User: What surface does this nanobody cover on its target, an SRPBCC family protein from a BD1-7 clade bacterium?

Target: MAKTLYPYKTVGLDYFERAPFSVTVTQSMQCSMPALVESLAGDESWLTWAKGLRAITWHNKTPDMIGSTRRVEMVGNDIVEETFFHWDPTGRIAFYVTEGSLKPVNVFAENYAFKQVDVQTIELEWTVAIEASGVAGFMMKLFKPVMKMMFQGWLKNLKKQMENA

Starting nanobody: QVQLVESGGGLVQAGGSLRLSCAASRSSLIGMNLGWYRQAPGKQRELVADINMFLVTFYADSVKGRFTIARDNAKNTAYLQMNSLKPEDTAVYYCNAIDFLRGGIELWGQGTQVTVSS

The two are predicted to dock like this:
Amino acid sequence: MAKTLYPYKTVGLDYFERAPFSVTVTQSMQCSMPALVESLAGDESWLTWAKGLRAITWHNKTPDMIGSTRRVEMVGNDIVEETFFHWDPTGRIAFYVTEGSLKPVNVFAENYAFKQVDVQTIELEWTVAIEASGVAGFMMKLFKPVMKMMFQGWLKNLKKQMENA
Amino acid sequence: QVQLVESGGGLVQAGGSLRLSCAASRSSLIGMNLGWYRQAPGKQRELVADINMFLVTFYADSVKGRFTIARDNAKNTAYLQMNSLKPEDTAVYYCNAIDFLRGGIELWGQGTQVTVSS
Repeated sequence: MAKTLYPYKTVGLDYFERAPFSVTVTQSMQCSMPALVESLAGDESWLTWAKGLRAITWHNKTPDMIGSTRRVEMVGNDIVEETFFHWDPTGRIAFYVTEGSLKPVNVFAENYAFKQVDVQTIELEWTVAIEASGVAGFMMKLFKPVMKMMFQGWLKNLKKQMENA
Repeated sequence: QVQLVESGGGLVQAGGSLRLSCAASRSSLIGMNLGWYRQAPGKQRELVADINMFLVTFYADSVKGRFTIARDNAKNTAYLQMNSLKPEDTAVYYCNAIDFLRGGIELWGQGTQVTVSS
């Protein structure tokens, strides 16, 4: 049974500086920036490191990835529609969710910032920004340490994937 | 090793109520999404209701207004209150959990029979 999708508000890059709620995790990994960017452009990598995802279906991929859209099915039957609105292979990739199955959510966006910190090592900073109303918003604030732990674990999976590639 | 154990099933007349429980052994429900699925003979398993760790709920159209899902993290238990039961609700009901703190593993109970007579 397919869940109803609700429209979410779209945002720009400045949202990550003003979001009322966000979770940020950081991970160093020994890989090249082109290898990381190539991994983020695909499907199989996401499903391997982000253990909350069940399936990805790209509706389109543009040549520069900006405006590329995909449907993401999460474990637990939640669904989001994502649009990449920033794609800079030298330091920053971002998307927002245009529709999702979580009714209380108003904004859902992610930012991936990365930089070369030495010849063999990059540092990736992942920010998940969510604006939700009512009880869900309160619970997200209350459980922020748990969310941070979950996201950090997923980013460690990405580190392992990139370093074994 | 986490196990989910359902209880509360049985035989009830149409219009009646049952409350299903799902207890998690040896683990906290924190970090889990919890759900109830059902499967009638000869049909595919279908999602009935779910509730995430942020208390956001979903109900299938066929049960909206009649069923209520809840979680009690202190008792490590999820509940499905089923009111105004219909013969079409007859099925084996399964508790499901997604444990995001353990890499998103999916857990299932063994199921409990609910039979609604007309």

Reply: It covers a greasy helical patch, including target M139, F143 and M150, and a more polar area around K3, G76 and D78. All structures and binding changes here come from computation, not experiment. Numbering is sequential along each chain, without an antibody scheme. Swapped residues belong to the binder, and their contact partners to the target.

User: What happens with F54->Y and G103->R? F54 in CDR2 rests on M139, M140 and M147, while G103 in CDR3 grazes K51.

Reply: The modelled interface deteriorates sharply. Y54 adds A136 and R103 meets K51, but binder L101 loses V146. A hydroxyl among methionines may be costly, as may neighbouring positive charges.

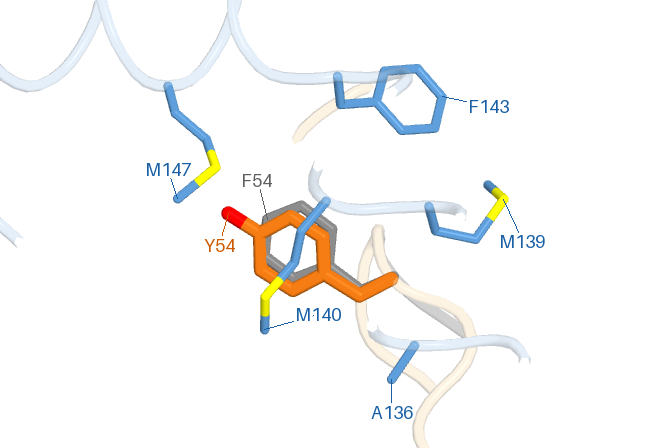
F54->Y beside target M139, M140 and M147, with the old side chain gray, the new orange and target residues blue. Each close-up shows one of several predicted models, with close polar atoms joined by dashes; some don't hold up in repeat predictions, and the text doesn't count them.

User: And F54->K, F100->Y and E106->D? F54 touches those methionines; in CDR3, F100 contacts G52, V75 and M150, and E106 salt-bridges R54.

Reply: The modelled interaction gets much weaker. This mutant cannot be placed reliably, so contacts explain nothing, though burying lysine's charge is a plausible cause.

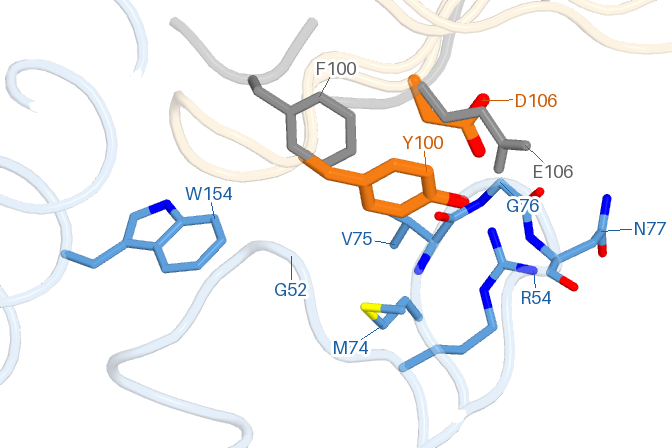
F100->Y and E106->D, overlaid on the earlier pose, near target R54 and V75.

User: What about M53->F, F54->G and V56->T in CDR2? M53 touches F143 and V146, F54 the methionines, and V56 both L102 and P104.

Reply: A large deterioration of the modelled interface follows. No dependable pose emerges, but removing the ring at 54 could leave a hydrophobic gap.

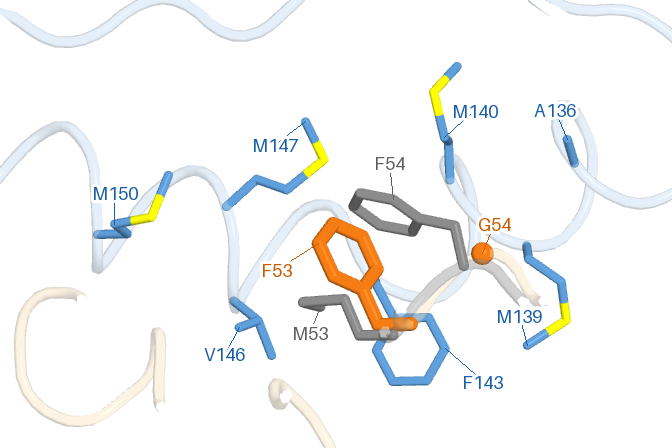
M53->F and F54->G near target M139, F143 and V146.

User: D50 in CDR2 salt-bridges K3. In CDR3, I98 touches V75, and L101 touches V146, M149 and M150. How do D50->Y, I98->T and L101->M fare?

Reply: They make the modelled interaction far weaker. Y50 hydrogen-bonds to D78 and the G76 backbone, T98 keeps V75, and M101 misses M150. The new bonds may not repay the lost charge pair and packing.

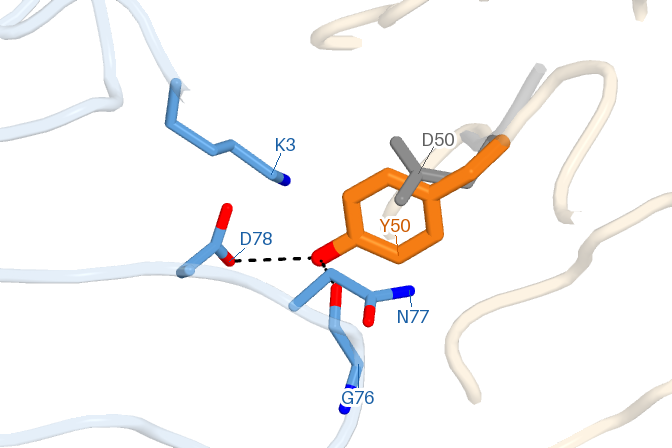
D50->Y with target K3, G76 and D78.

User: What of N33->I, F54->L and F100->Y? N33 in CDR1 skims D78, F54 meets the methionines, and F100 contacts G52, V75 and M150.

Reply: The modelled interface is about unchanged, so the starting design remains the current lead. I33 meets G76, L54 trades M147 for A136, Y100 hydrogen-bonds to the V75 backbone, and binder L101 loses M149. Leucine probably preserves the greasy character at 54, though gains could mask losses.

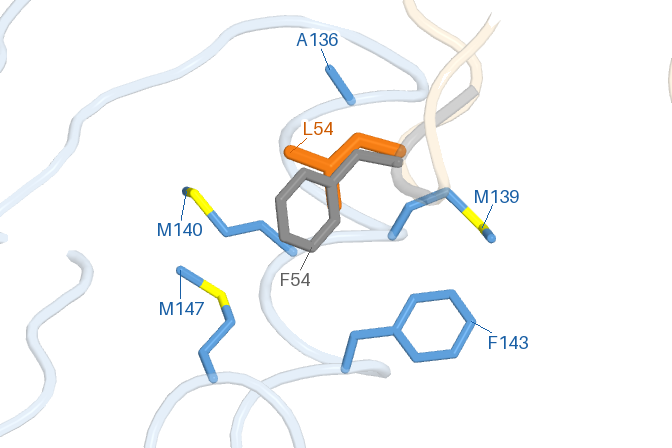
F54->L among target A136, M139 and M140.

User: And I30->T, V56->I and F58->Y? I30 in CDR1 touches F143 and V146; in CDR2, V56 touches L102 and P104, and F58 lies against K3.

Reply: The modelled interface improves, and this mutant becomes the current lead. T30 keeps only F143, I56 adds A136, and Y58 stays on K3. Target V75 now meets binder E106 instead of F100. Isoleucine's extra carbon may fill a gap, but no single swap can be credited.

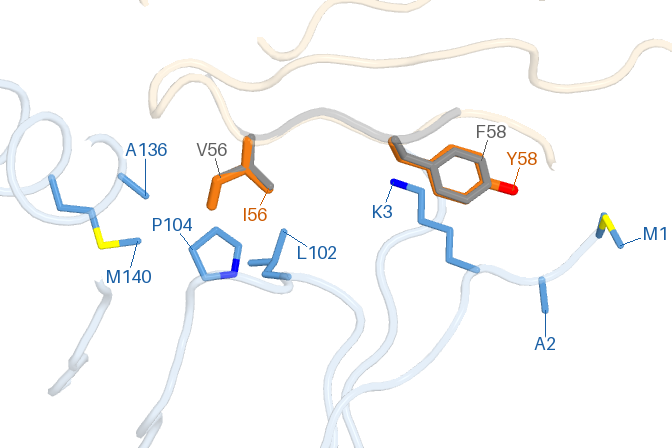
V56->I and F58->Y near target K3, L102, P104 and A136.

User: From there, what do I56->F and Y58->D do? I56 contacts L102, P104 and A136, and Y58 contacts K3.

Reply: The modelled interaction becomes much weaker. F56 adds V105 and M140, but D58 hardly reaches K3, and binder L47, L55 and E106 lose N77, V135 and V75 respectively. Bulk at 56 may shift the fit, while 58 loses its ring packing.

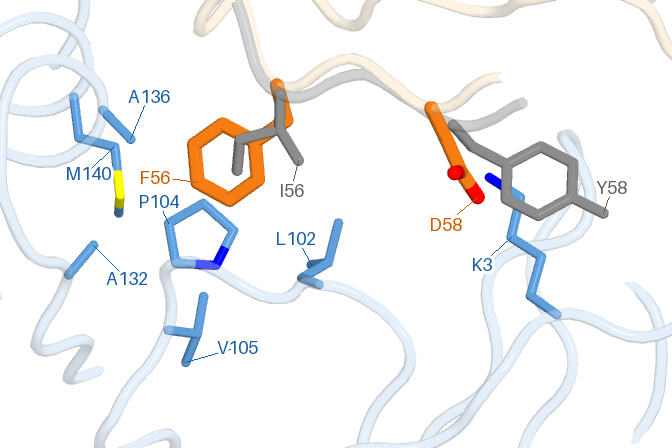
I56->F and Y58->D with target K3, P104, V105 and M140.

User: L55 in CDR2 covers V135 and M139, and Y58 leans on K3. What follows L55->F and Y58->K?

Reply: The modelled interface deteriorates badly. F55 loses V135. K58 bonds to D78 and the G76 backbone, but binder D50 loses its salt bridge to K3. The added lysine may disrupt a more valuable charge pair than it creates.

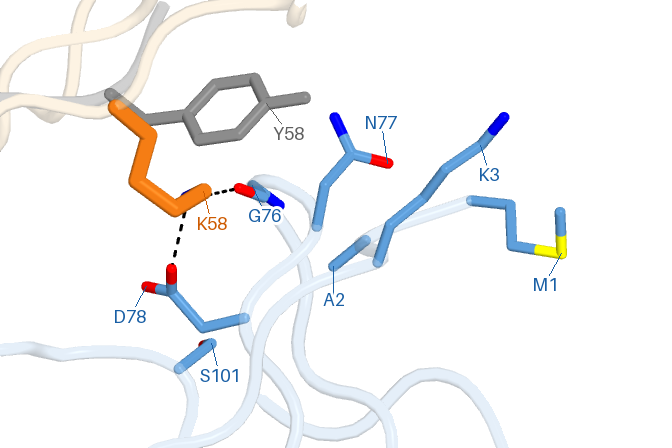
Y58->K near target K3, G76 and D78.

User: How about I98->V, G104->P and E106->P in CDR3? I98 and E106 touch V75, while G104 brushes K51 and V75.

Reply: The modelled interaction holds roughly steady, and the current lead stays. V98 keeps V75, P104 settles against K51, G52 and V75, and P106 makes no lasting contact. Packing gained at 104 may offset that lost at 106.

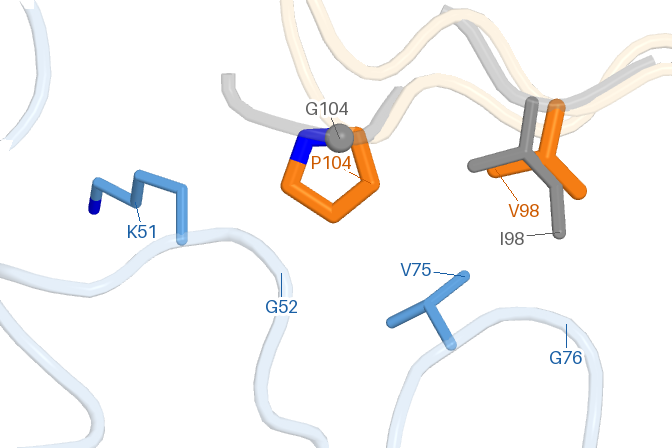
G104->P and I98->V beside target K51, G52 and V75.

User: And M53->A with Y58->D, where M53 contacts F143 and V146, and Y58 contacts K3?

Reply: This pair leaves the modelled interaction far weaker. A53 only skims M139 and F143, D58 salt-bridges K3, and CDR3 contacts shuffle. The charge pair probably cannot replace two large side chains.

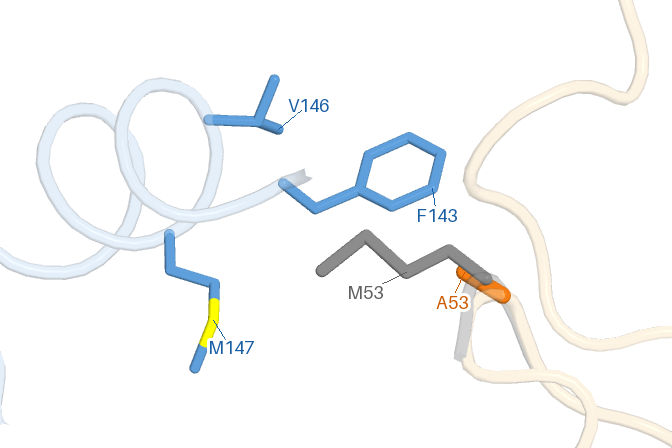
M53->A facing target F143, V146 and M147.

User: What if F54->Y comes with G103->S? F54 sits among the methionines, and G103 grazes K51.

Reply: The modelled interface deteriorates steeply. Y54 adds F143 and S103 hydrogen-bonds to the K51 backbone, but binder L47, F100 and E106 lose contacts. Both Y54 mutants suggest that a hydroxyl suits this patch poorly, although both also alter G103.

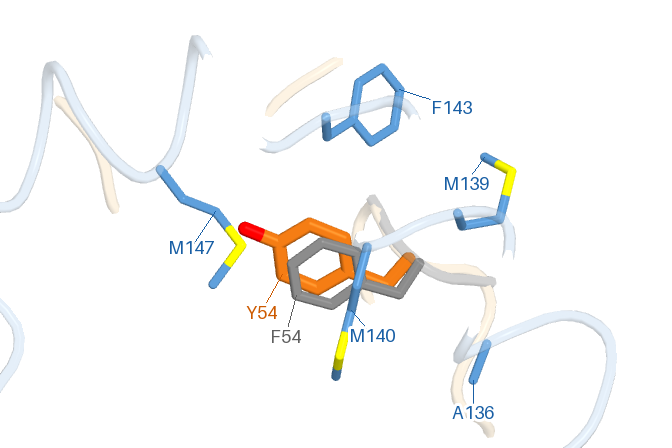
F54->Y against target M139, M140, F143 and M147.

User: What about D50->Q, F54->V and L55->F? D50 pairs with K3, F54 meets the methionines, and L55 covers V135 and M139.

Reply: The modelled interaction gets weaker. Q50 hydrogen-bonds to K3 and the G76 backbone, V54 misses M147, and F55 misses V135. Both the lost charge and the reduced packing may contribute.

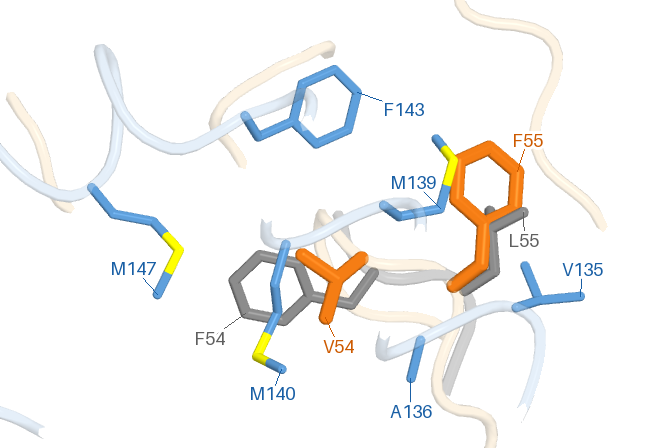
F54->V and L55->F near target V135, M139 and M147.

User: L29 in CDR1 has no stable partner, and L101 touches M149 and M150. How do L29->F and L101->E fare?

Reply: Together they make the modelled interface deteriorate. F29 remains unengaged, E101 merely brushes V146, and binder L47 loses N77. A carboxylate is probably a poor match for the methionines.

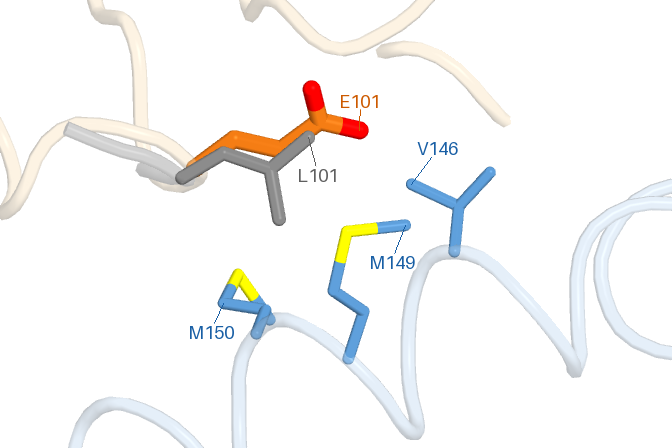
L101->E beside target V146, M149 and M150.

User: And N33->K with G104->L? N33 skims D78, while G104 brushes K51 and V75.

Reply: The modelled interaction gets stronger, making this mutant the current lead. K33 salt-bridges D78 and hydrogen-bonds to the G76 backbone, despite lying near positive K3. L104 rests on K51 and V75, while binder E106 leaves V75. Either swap, or both, may help by turning a glancing contact into a firm one.

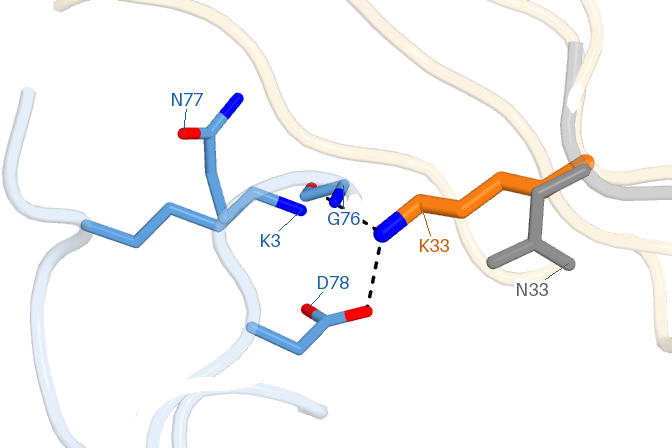
N33->K with target K3, G76 and D78.

User: What do G31->I and L55->F do? G31 in CDR1 has no regular partner, and L55 covers V135 and M139.

Reply: The result is a weaker modelled interaction. I31 finds no partner, and F55 again loses V135. Binder L104 gains W154, but F100 loses G52 and L101 loses M149. Leucine's branched shape may fit position 55 better than a ring.

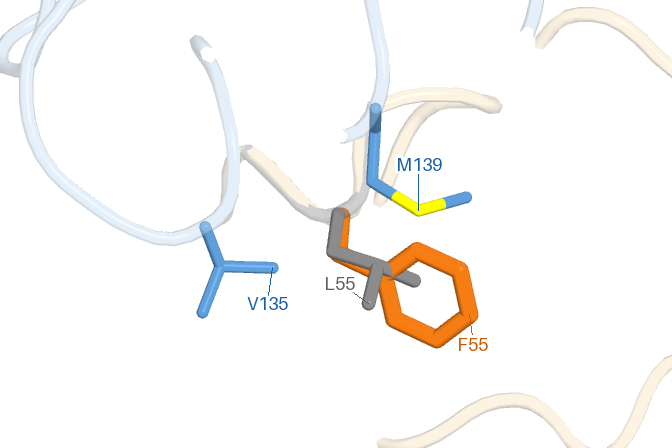
L55->F beside target V135 and M139.

User: And T30->S with D50->T, where T30 touches F143 and D50 pairs with K3?

Reply: The modelled interface deteriorates greatly. S30 scarcely reaches F143, and T50 only grazes G76. Losing the salt bridge is a likely cause, consistent with the other swaps at 50, though none is made alone.

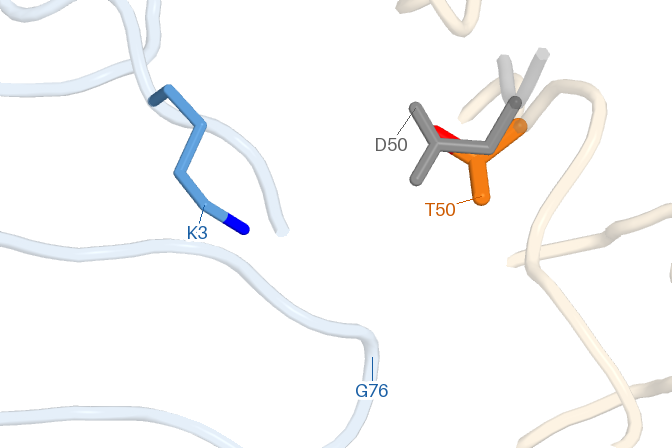
D50->T near target K3 and G76.

User: Which design comes out best, and what does this target want?

Reply: The best carries I30->T, N33->K, V56->I, F58->Y and G104->L. Its modelled interaction is far stronger than the starting design's, and its interface is confidently predicted.

Final nanobody: QVQLVESGGGLVQAGGSLRLSCAASRSSLTGMKLGWYRQAPGKQRELVADINMFLITYYADSVKGRFTIARDNAKNTAYLQMNSLKPEDTAVYYCNAIDFLRGLIELWGQGTQVTVSS

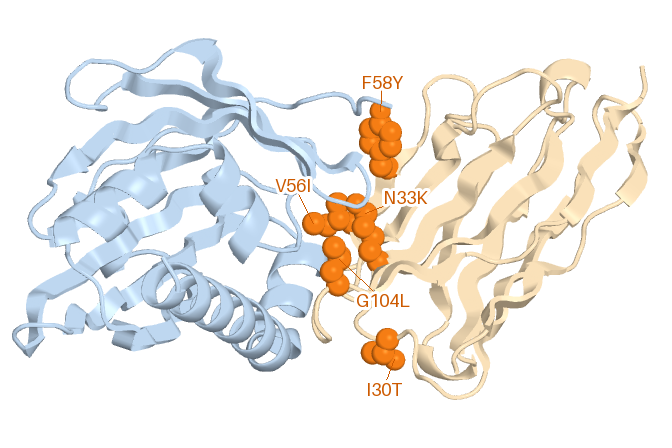
The final complex, with the target pale blue, the binder pale orange and side chains differing from the start as orange spheres.

The predictions favor hydrophobic binder side chains across the helical patch and its edge: M53, F54, L55, I56 and L101. Binder I98, F100 and L104 surround target V75. On the polar side, they favor an acid at 50 and an aromatic ring at 58 against target K3, with lysine at 33 reaching target D78 and framework Y37 and L47 meeting target N77.

Because the swaps come in groups, individual preferences remain inferences. The predictions argue against breaking the D50 salt bridge, shrinking 53, putting polar residues or glycine at 54, placing phenylalanine at 55 or 56, and introducing charge at 58 or 101.